# Editing a minibinder against transcription elongation factor GreAB

The target is GreAB from Ectothiorhodospiraceae, or possibly one domain of it: MTLESFAPLSRFDVARLESVLSRYAEGSARASHLLELANRIHTGDHADPVVMPRDVVTMNSTVILTNVAAGRQFRCTLVFPHAADSSTGAVSVLAPLGAALLGTRVGNTFEVAIPSGSCKYRVDELVFQPEAVRRYDL

The starting binder has 89 residues: SSEESKKELENVMKQARNVKKHPNENKNPPIDLIAVKFLIPMLKELIEEFKDDEEANKMLKEILEEAKKMKKEVEKKIKEEEEEAEENQ

Co-folded model of the target and the binder:
């Protein structure tokens, strides 16, 4: 093991994501971002919500991100599909940004595939993490 | 094929290699199945997209057959675990 720590996913999130992703996989033709997410769930560590690190983006977390190329910050909340709402900044975990955001740590940069290529984001702040406030039911 | 198609091909090949690694060996067969479920339809689309690239097309078809085999193996493991649970009741 290197000196670097790996970011686990919440076991509670993984259980709910299994159902959502399995259902979506049967209907999706072009879902490389979801294949990438499924592989991270497949190969990564899973942790109990109680011991989740406080700097990891989990389901229902609210973050401030920077679009690195544009230099602009924006706020979004990572949600399950039924709660997605662009007017409130609620981004579905099934969308390219949401799928890539799950499991990142504050300070990380990550890339999101878009039709014109890719877009790089940085996680500036984790404004709300359910686990940090003992909301293990979110 | 365009550069976008070549990048997608490269990414799918990378993801296929990740699926071929031993699954998280003692964790969750239903979760292991999800990655294969996404991979198979993407391979079928790429096979059609690269039908005129004989080398890429052949490689994609071989990977597709391996992915189908993996799917059956994971499904068999799920069935075996269900049968073990029933026997232990």
């Amino acid at each position: 093991m290197t000196l670097e720590s790996f970011a686990p996913l919440s076991r509670f999130d993984v259980a709910r994501l299994e159902s959502v992703l399995s259902r979506y996989a049967e209907g999706s033709a072009r879902a490389s971002h979801l294949l990438e997410l499924a592989n991270r769930i497949h190969t990564g560590d899973h942790a109990d919500p109680v011991v989740m690190p406080r700097d990891v983006v989990t389901m229902n977390s609210t973050v401030i991100l920077t679009n690195v190329a544009a230099g602009r910050q924006f706020r979004c909340t990572l949600v399950f599909p039924h709660a997605a709402d662009s007017s409130t900044g609620a981004v579905s975990v099934l969308a390219p940004l949401g799928a890539a955001l799950l499991g990142t740590r504050v300070g990380n940069t990550f890339e999101v595939a878009i039709p014109s290529g890719s877009c790089k984001y940085r996680v500036d702040e984790l404004v709300f993490q359910p686990e940090a406030v003992r909301r293990y039911d979110l | 094929s365009s550069e976008e198609s070549k990048k997608e091909l490269e990414n799918v090949m990378k993801q296929a290699r990740n699926v071929k690694k031993h699954p998280n060996e003692n964790k969750n067969p239903p979760i292991d199945l999800i990655a294969v479920k996404f991979l198979i339809p993407m391979l079928k689309e790429l096979i059609e997209e690269f039908k005129d690239d004989e080398e890429a097309n052949k490689m994609l078809k071989e990977i597709l057959e391996e992915a189908k085999k993996m799917k059956k193996e994971v499904e068999k493991k799920i069935k075996e675990e269900e049968e073990e649970a029933e026997e232990n009741q």

The site spans two target helices and the loop between them. The binder's second helix lies against target Leu21, Ala25, Leu34, Leu35 and Ala38, while its first helix reaches target Glu36 and Asn39. Target Arg30 and His42 flank this patch.

All structures and binding effects here are computed, not measured, and may be mistaken. Each trial is compared with the baseline, the best design so far.

## Trial 1: Asn24 to Gln, Leu39 to Val

Changing Asn24 to Gln and Leu39 to Val gives a large predicted loss. In the baseline, loop residue Asn24 hydrogen-bonds to the backbone of target Gly44, and Leu39 rests against target Leu35. The variant cannot be placed reliably, and the edits' effects cannot be separated.

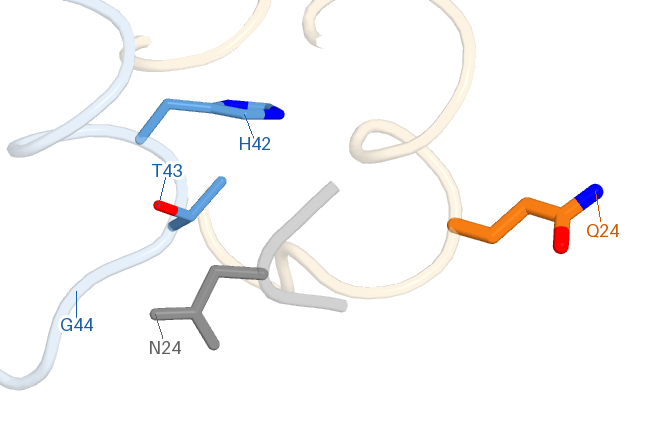
Asn24 to Gln overlaid on the baseline pose, with the old side chain gray, the new one orange, and target His42, Thr43 and Gly44 blue. In every panel, a dashed line is a polar contact in that particular model; some don't hold up in repeat predictions, and the text doesn't count them.

## Trial 2: Lys37 to Leu

Lys37 to Leu leaves predicted binding about level and is not kept. On the second helix, lysine grazes target Ser22, Ala25 and Glu26. Leucine settles against that alanine, but the added nonpolar contact apparently offers little.

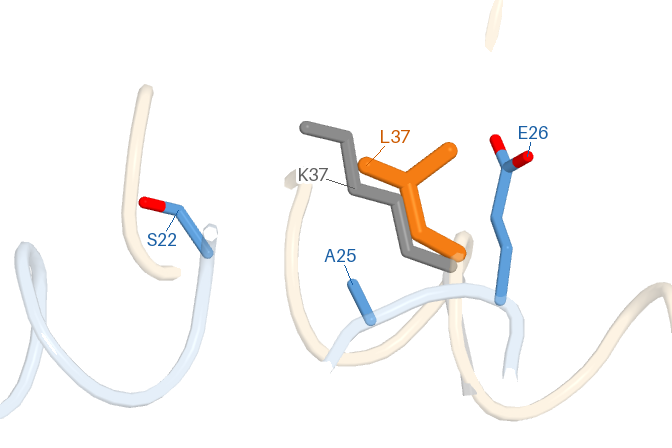
Lys37 to Leu beside target Ser22, Ala25 and Glu26.

## Trial 3: Phe38 to Leu

With Phe38 to Leu, the design is predicted to bind more weakly. The ring, on the second helix, sits among target Leu21, Ala25, Leu34 and Leu35. The smaller leucine probably fills this hydrophobic space less well, though no dependable pose confirms it.

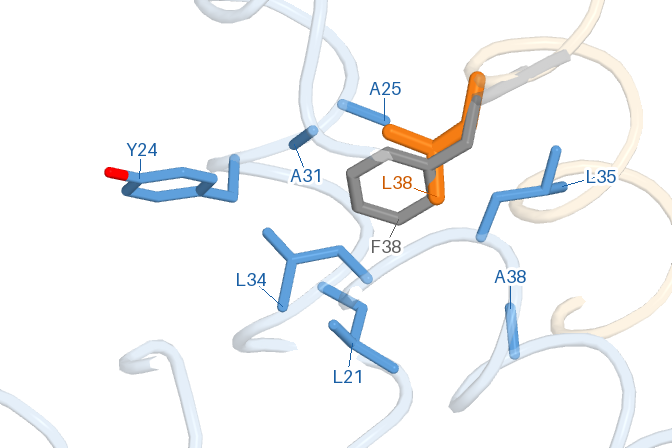
Phe38 to Leu among target Leu21, Ala25, Leu34 and Leu35.

## Trial 4: Asn11 to Asp

Asn11 to Asp comes out far behind in the prediction. The first-helix amide hydrogen-bonds to target Glu36. The variant's placement is uncertain, but aspartate would plausibly replace a hydrogen-bond donor with a repelling negative charge.

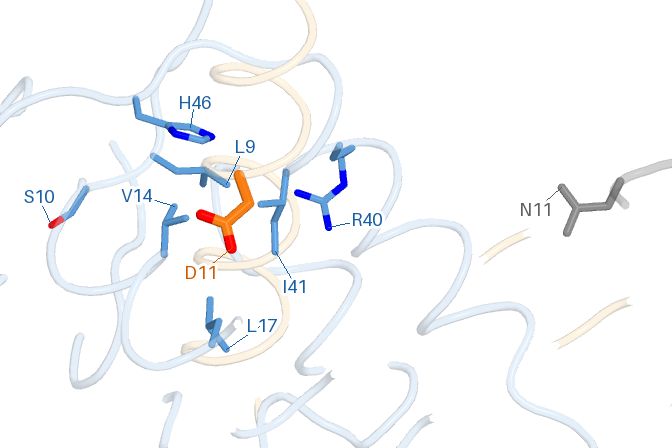
Asn11 to Asp overlaid on the baseline pose, with target Leu9, Val14, Arg40 and Ile41.

## Trial 5: Val19 to Leu, Lys37 to Glu

Pairing Val19 to Leu with Lys37 to Glu brings a large predicted loss. Val19 only brushes target Asn39 and His42, and Lys37 lies near target Glu26. Crowding or charge repulsion could be responsible, but the modelled complex is too uncertain to say.

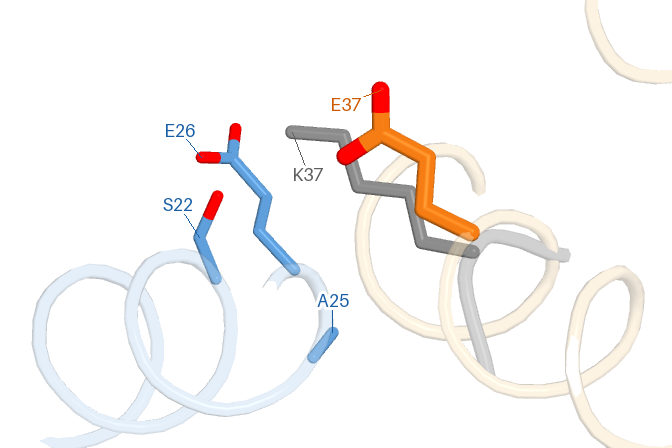
Lys37 to Glu overlaid on the baseline pose, near target Ser22, Ala25 and Glu26.

## Trial 6: Val19 to Glu, Glu49 to Ala

The design with Val19 to Glu and Glu49 to Ala is predicted to bind far more weakly. One edit puts a charge near target Asn39 and His42; the other removes a salt bridge to target Arg30. No reliable pose emerges, and either edit could matter.

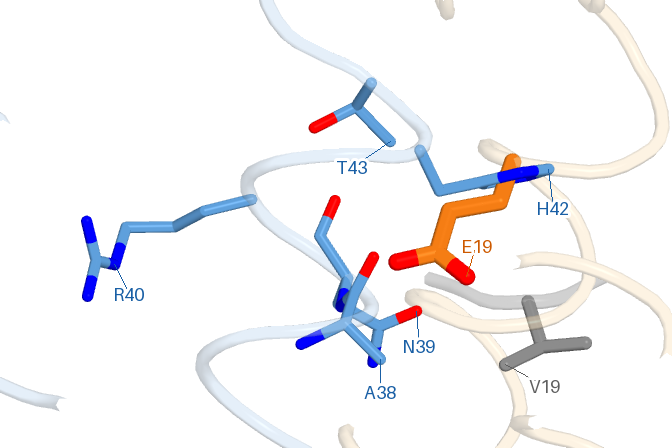
Val19 to Glu overlaid on the baseline pose, near target Asn39, His42 and Thr43.

## Trial 7: Asp32 to Lys

Asp32 to Lys gives a large predicted gain and becomes the baseline. This second-helix position loses its hydrogen bond to target His42 but still lies against it. That histidine now forms backbone hydrogen bonds with binder Val19 and Lys21, while binder Asn18 meets target Asn39. Lysine may free the histidine for these partners while supporting its ring.

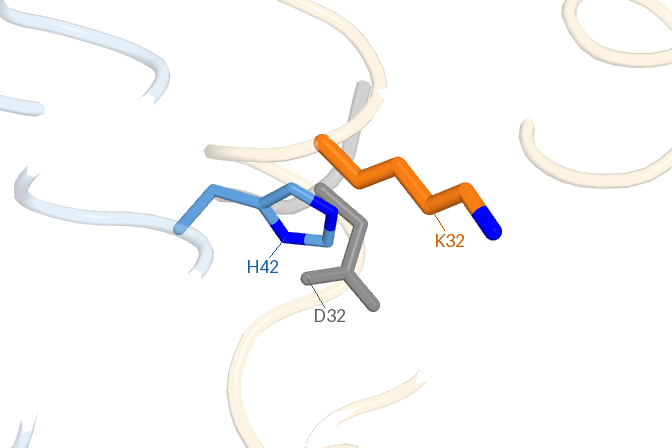
Asp32 to Lys beside target His42.

## Trial 8: Lys32 to Ser

Lys32 to Ser comes out behind in the prediction. Serine hydrogen-bonds to target His42, as aspartate did, and gives up lysine's packing. A long side chain against the ring seems more useful here than a direct hydrogen bond.

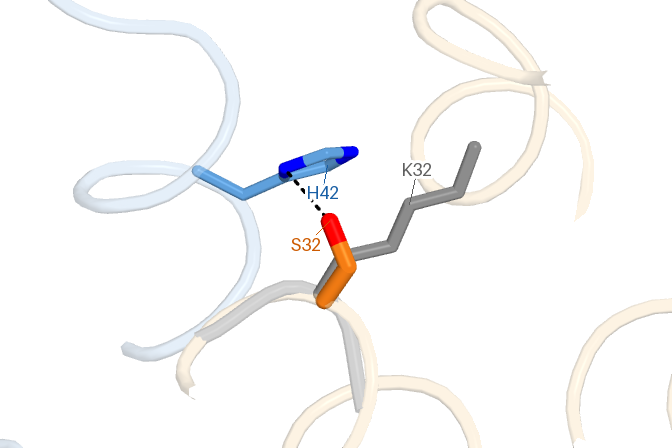
Lys32 to Ser beside target His42.

## Trial 9: Glu8 to Gln, Leu46 to Glu

Glu8 to Gln with Leu46 to Glu makes little predicted difference, so the baseline stands. Neither new side chain holds a target contact, and binder positions 8 and 49 both lose salt bridges to target Arg30. Those bridges appear dispensable, perhaps because water competes for them.

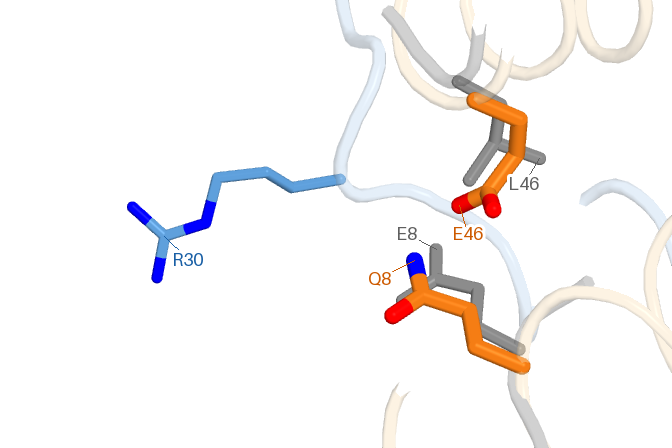
Glu8 to Gln and Leu46 to Glu, with target Arg30.

## Trial 10: Ile31 to Leu

Ile31 to Leu roughly ties in the prediction and is set aside. Leucine keeps this second-helix position against target Glu18, Ile41 and His42 and also reaches target Val14. Binder Lys21 and Pro23 lose contact with the histidine, possibly offsetting the added packing.

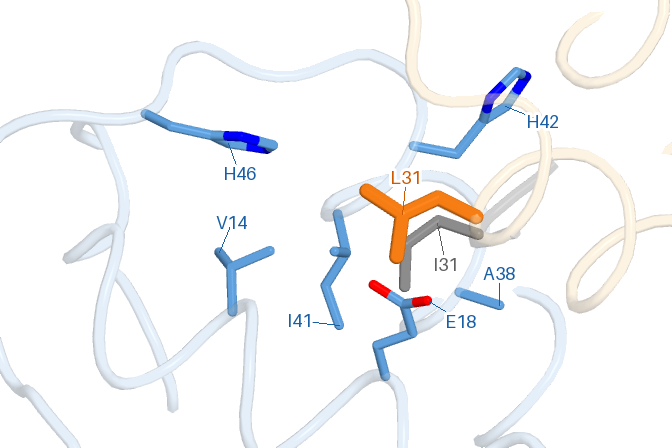
Ile31 to Leu among target Val14, Glu18, Ile41 and His42.

## Trial 11: Asn28 to Tyr, Phe38 to Val

A large predicted loss follows Asn28 to Tyr with Phe38 to Val. The loop tyrosine gains contacts with target Val14 and His46 and a hydrogen bond to target Glu18. Valine, however, loses the ring's reach to target Leu21, Tyr24, Ala31 and Leu34. Underfilling is a likely cause, consistent with trial 3, though tyrosine may contribute.

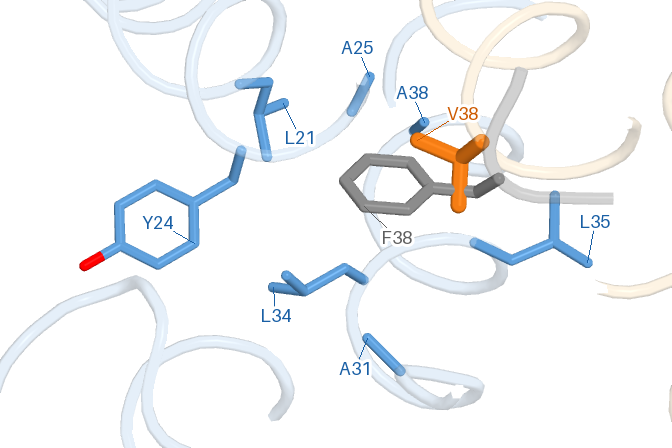
Phe38 to Val among target Leu21, Tyr24, Ala25 and Leu35.

## Trial 12: Lys32 to Glu, Phe38 to Asn

Lys32 to Glu with Phe38 to Asn falls far behind in the prediction. An acid returns beside target His42, and a small polar group replaces the ring in the hydrophobic patch. Earlier trials make both suspect, but there is no trustworthy pose to inspect.

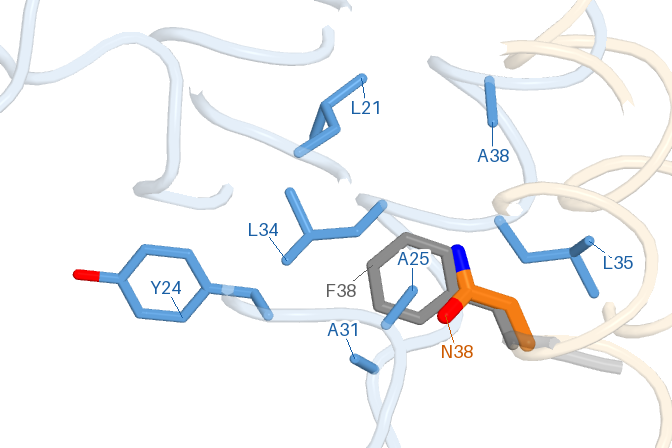
Phe38 to Asn overlaid on the baseline pose, among target Leu21, Leu34 and Leu35.

## Trial 13: Val19 to Ile, Pro23 to Val

Changing Val19 to Ile and Pro23 to Val produces a predicted loss. Position 19 trades its backbone hydrogen bond with target His42 for packing against target Asn39. Binder loop positions 21 and 23 also let go of the histidine, suggesting that one or both edits disturb the loop's fit.

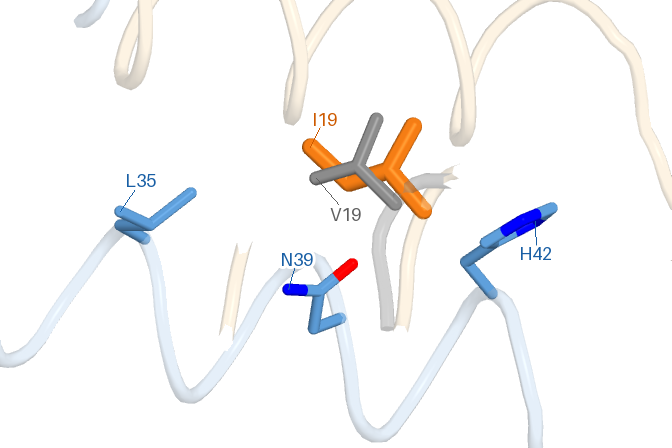
Val19 to Ile near target Leu35, Asn39 and His42.

## Trial 14: Glu8 to Tyr, Leu46 to Ala

Predicted binding is essentially unchanged by Glu8 to Tyr with Leu46 to Ala, and neither is kept. Tyrosine only skims target Arg30, and alanine makes no lasting contact. As in trial 9, the salt bridges from binder positions 8 and 49 disappear without evident cost.

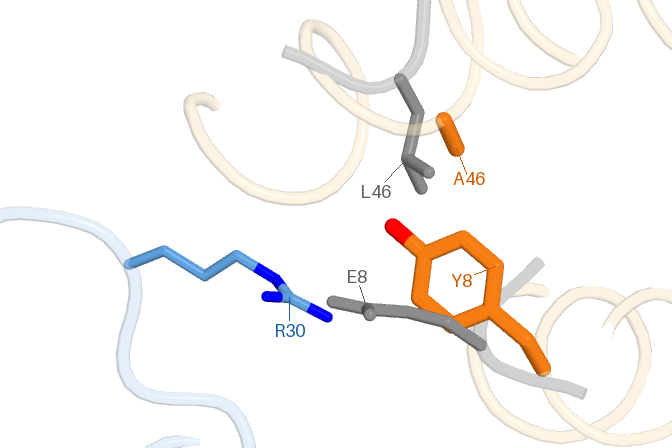
Glu8 to Tyr and Leu46 to Ala, with target Arg30.

## Trial 15: Gln15 to Gly

With Gln15 to Gly, the design is predicted to bind much more weakly. Glycine keeps the backbone hydrogen bond to target Asn39 but loses the side-chain one, along with packing against target Leu35 and Glu36. Binder Asn11 and Val19 lose hydrogen bonds too, so glycine may also loosen the first helix.

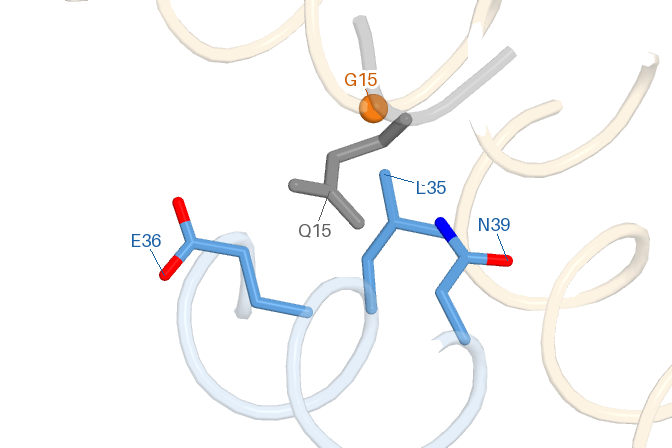
Gln15 to Gly beside target Leu35, Glu36 and Asn39.

## Trial 16: Glu4 to Gln, Glu49 to Pro

Glu4 to Gln with Glu49 to Pro comes out about even in the prediction, leaving the baseline in place. Position 4 loses a glancing contact with target Pro115, and position 49 its salt bridge to target Arg30. Tolerance of helix-disrupting proline suggests that position 49 is peripheral.

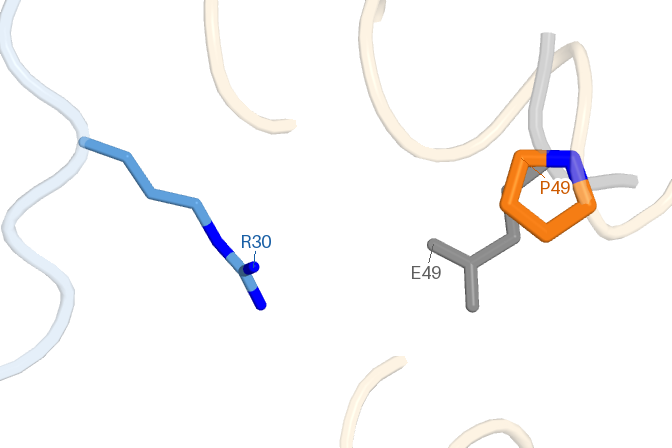
Glu49 to Pro near target Arg30.

## Trial 17: Asn18 to Ser, Leu39 to Ile

Together, Asn18 to Ser and Leu39 to Ile cause a large predicted loss. The shorter serine scarcely reaches target Asn39, while isoleucine still meets target Leu35. Binder Val19 and Lys21 lose their backbone hydrogen bonds to target His42, which may explain the result without singling out either edit.

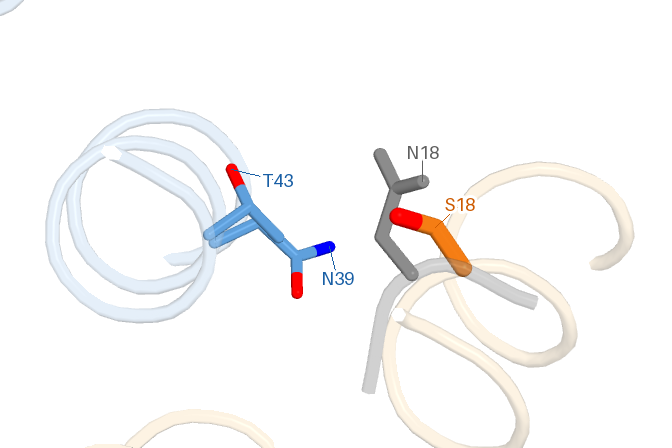
Asn18 to Ser near target Asn39 and Thr43.

## Trial 18: Ile31 to Lys, Phe38 to Val

Ile31 to Lys with Phe38 to Val ends far behind in the prediction. Lysine adds a salt bridge to target Glu18, but valine retains only target Ala25 and Leu35 from the ring's contacts. As in trial 11, new polar contacts seem unable to replace hydrophobic packing, although lysine may carry its own cost.

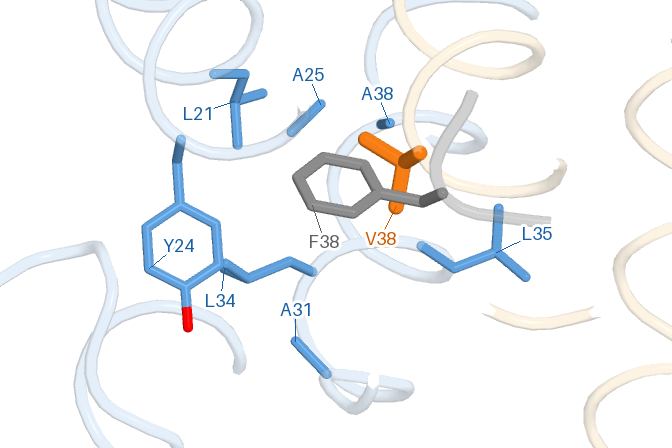
Phe38 to Val among target Leu21, Ala25, Leu34 and Leu35.

## Trial 19: Ile31 to Leu, Glu45 to Gly

The design with Ile31 to Leu and Glu45 to Gly is predicted to bind more tightly, and both edits are kept. Leucine again reaches target Val14, and glycine gives up a salt bridge to target Arg30. Binder Met42 shifts onto that arginine, and binder Phe38 onto target Ala38. Since leucine alone was neutral, the gain probably depends on glycine, alone or in combination.

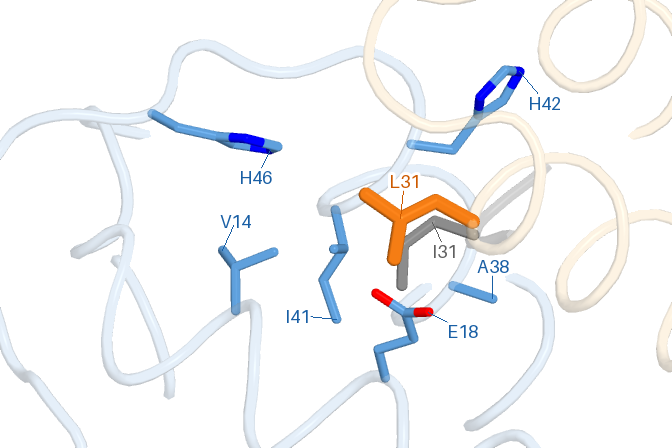
Ile31 to Leu among target Val14, Glu18, Ile41 and His42.

## The final design and what the target favors

The best design combines Ile31 to Leu, Asp32 to Lys and Glu45 to Gly, for a large predicted gain over the start: SSEESKKELENVMKQARNVKKHPNENKNPPLKLIAVKFLIPMLKGLIEEFKDDEEANKMLKEILEEAKKMKKEVEKKIKEEEEEAEENQ

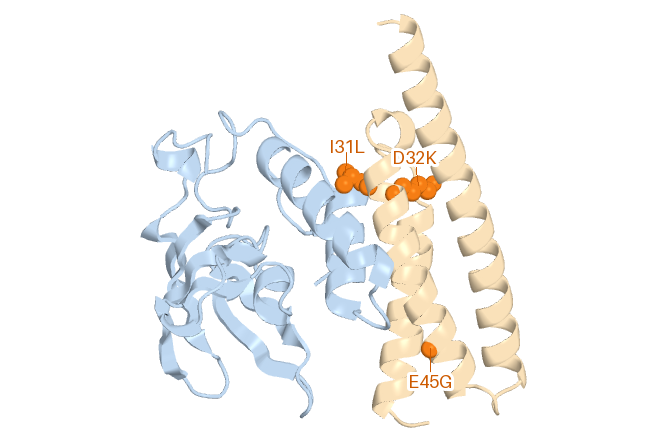
The final complex, with the target pale blue, the binder pale orange and the changed side chains as orange spheres.

On the binder's second helix, the predictions favor a large aromatic side chain, Phe38, in the patch around target Leu21, Leu34 and Leu35. They favor lysine over aspartate or serine at position 32, beside target His42. Position 31 accepts isoleucine or leucine, with leucine plus Gly45 faring best.

On the first helix, they favor amides: Asn11 facing target Glu36, and Gln15 facing target Asn39. Keeping binder Asn18, Val19, Leu39 and the loop also looks preferable, though that evidence comes from paired edits.

Salt bridges to target Arg30 appear optional. The changes to avoid, on these predictions, are shrinking binder Phe38, removing the side chain of Gln15, and placing an acid at position 11 or 32.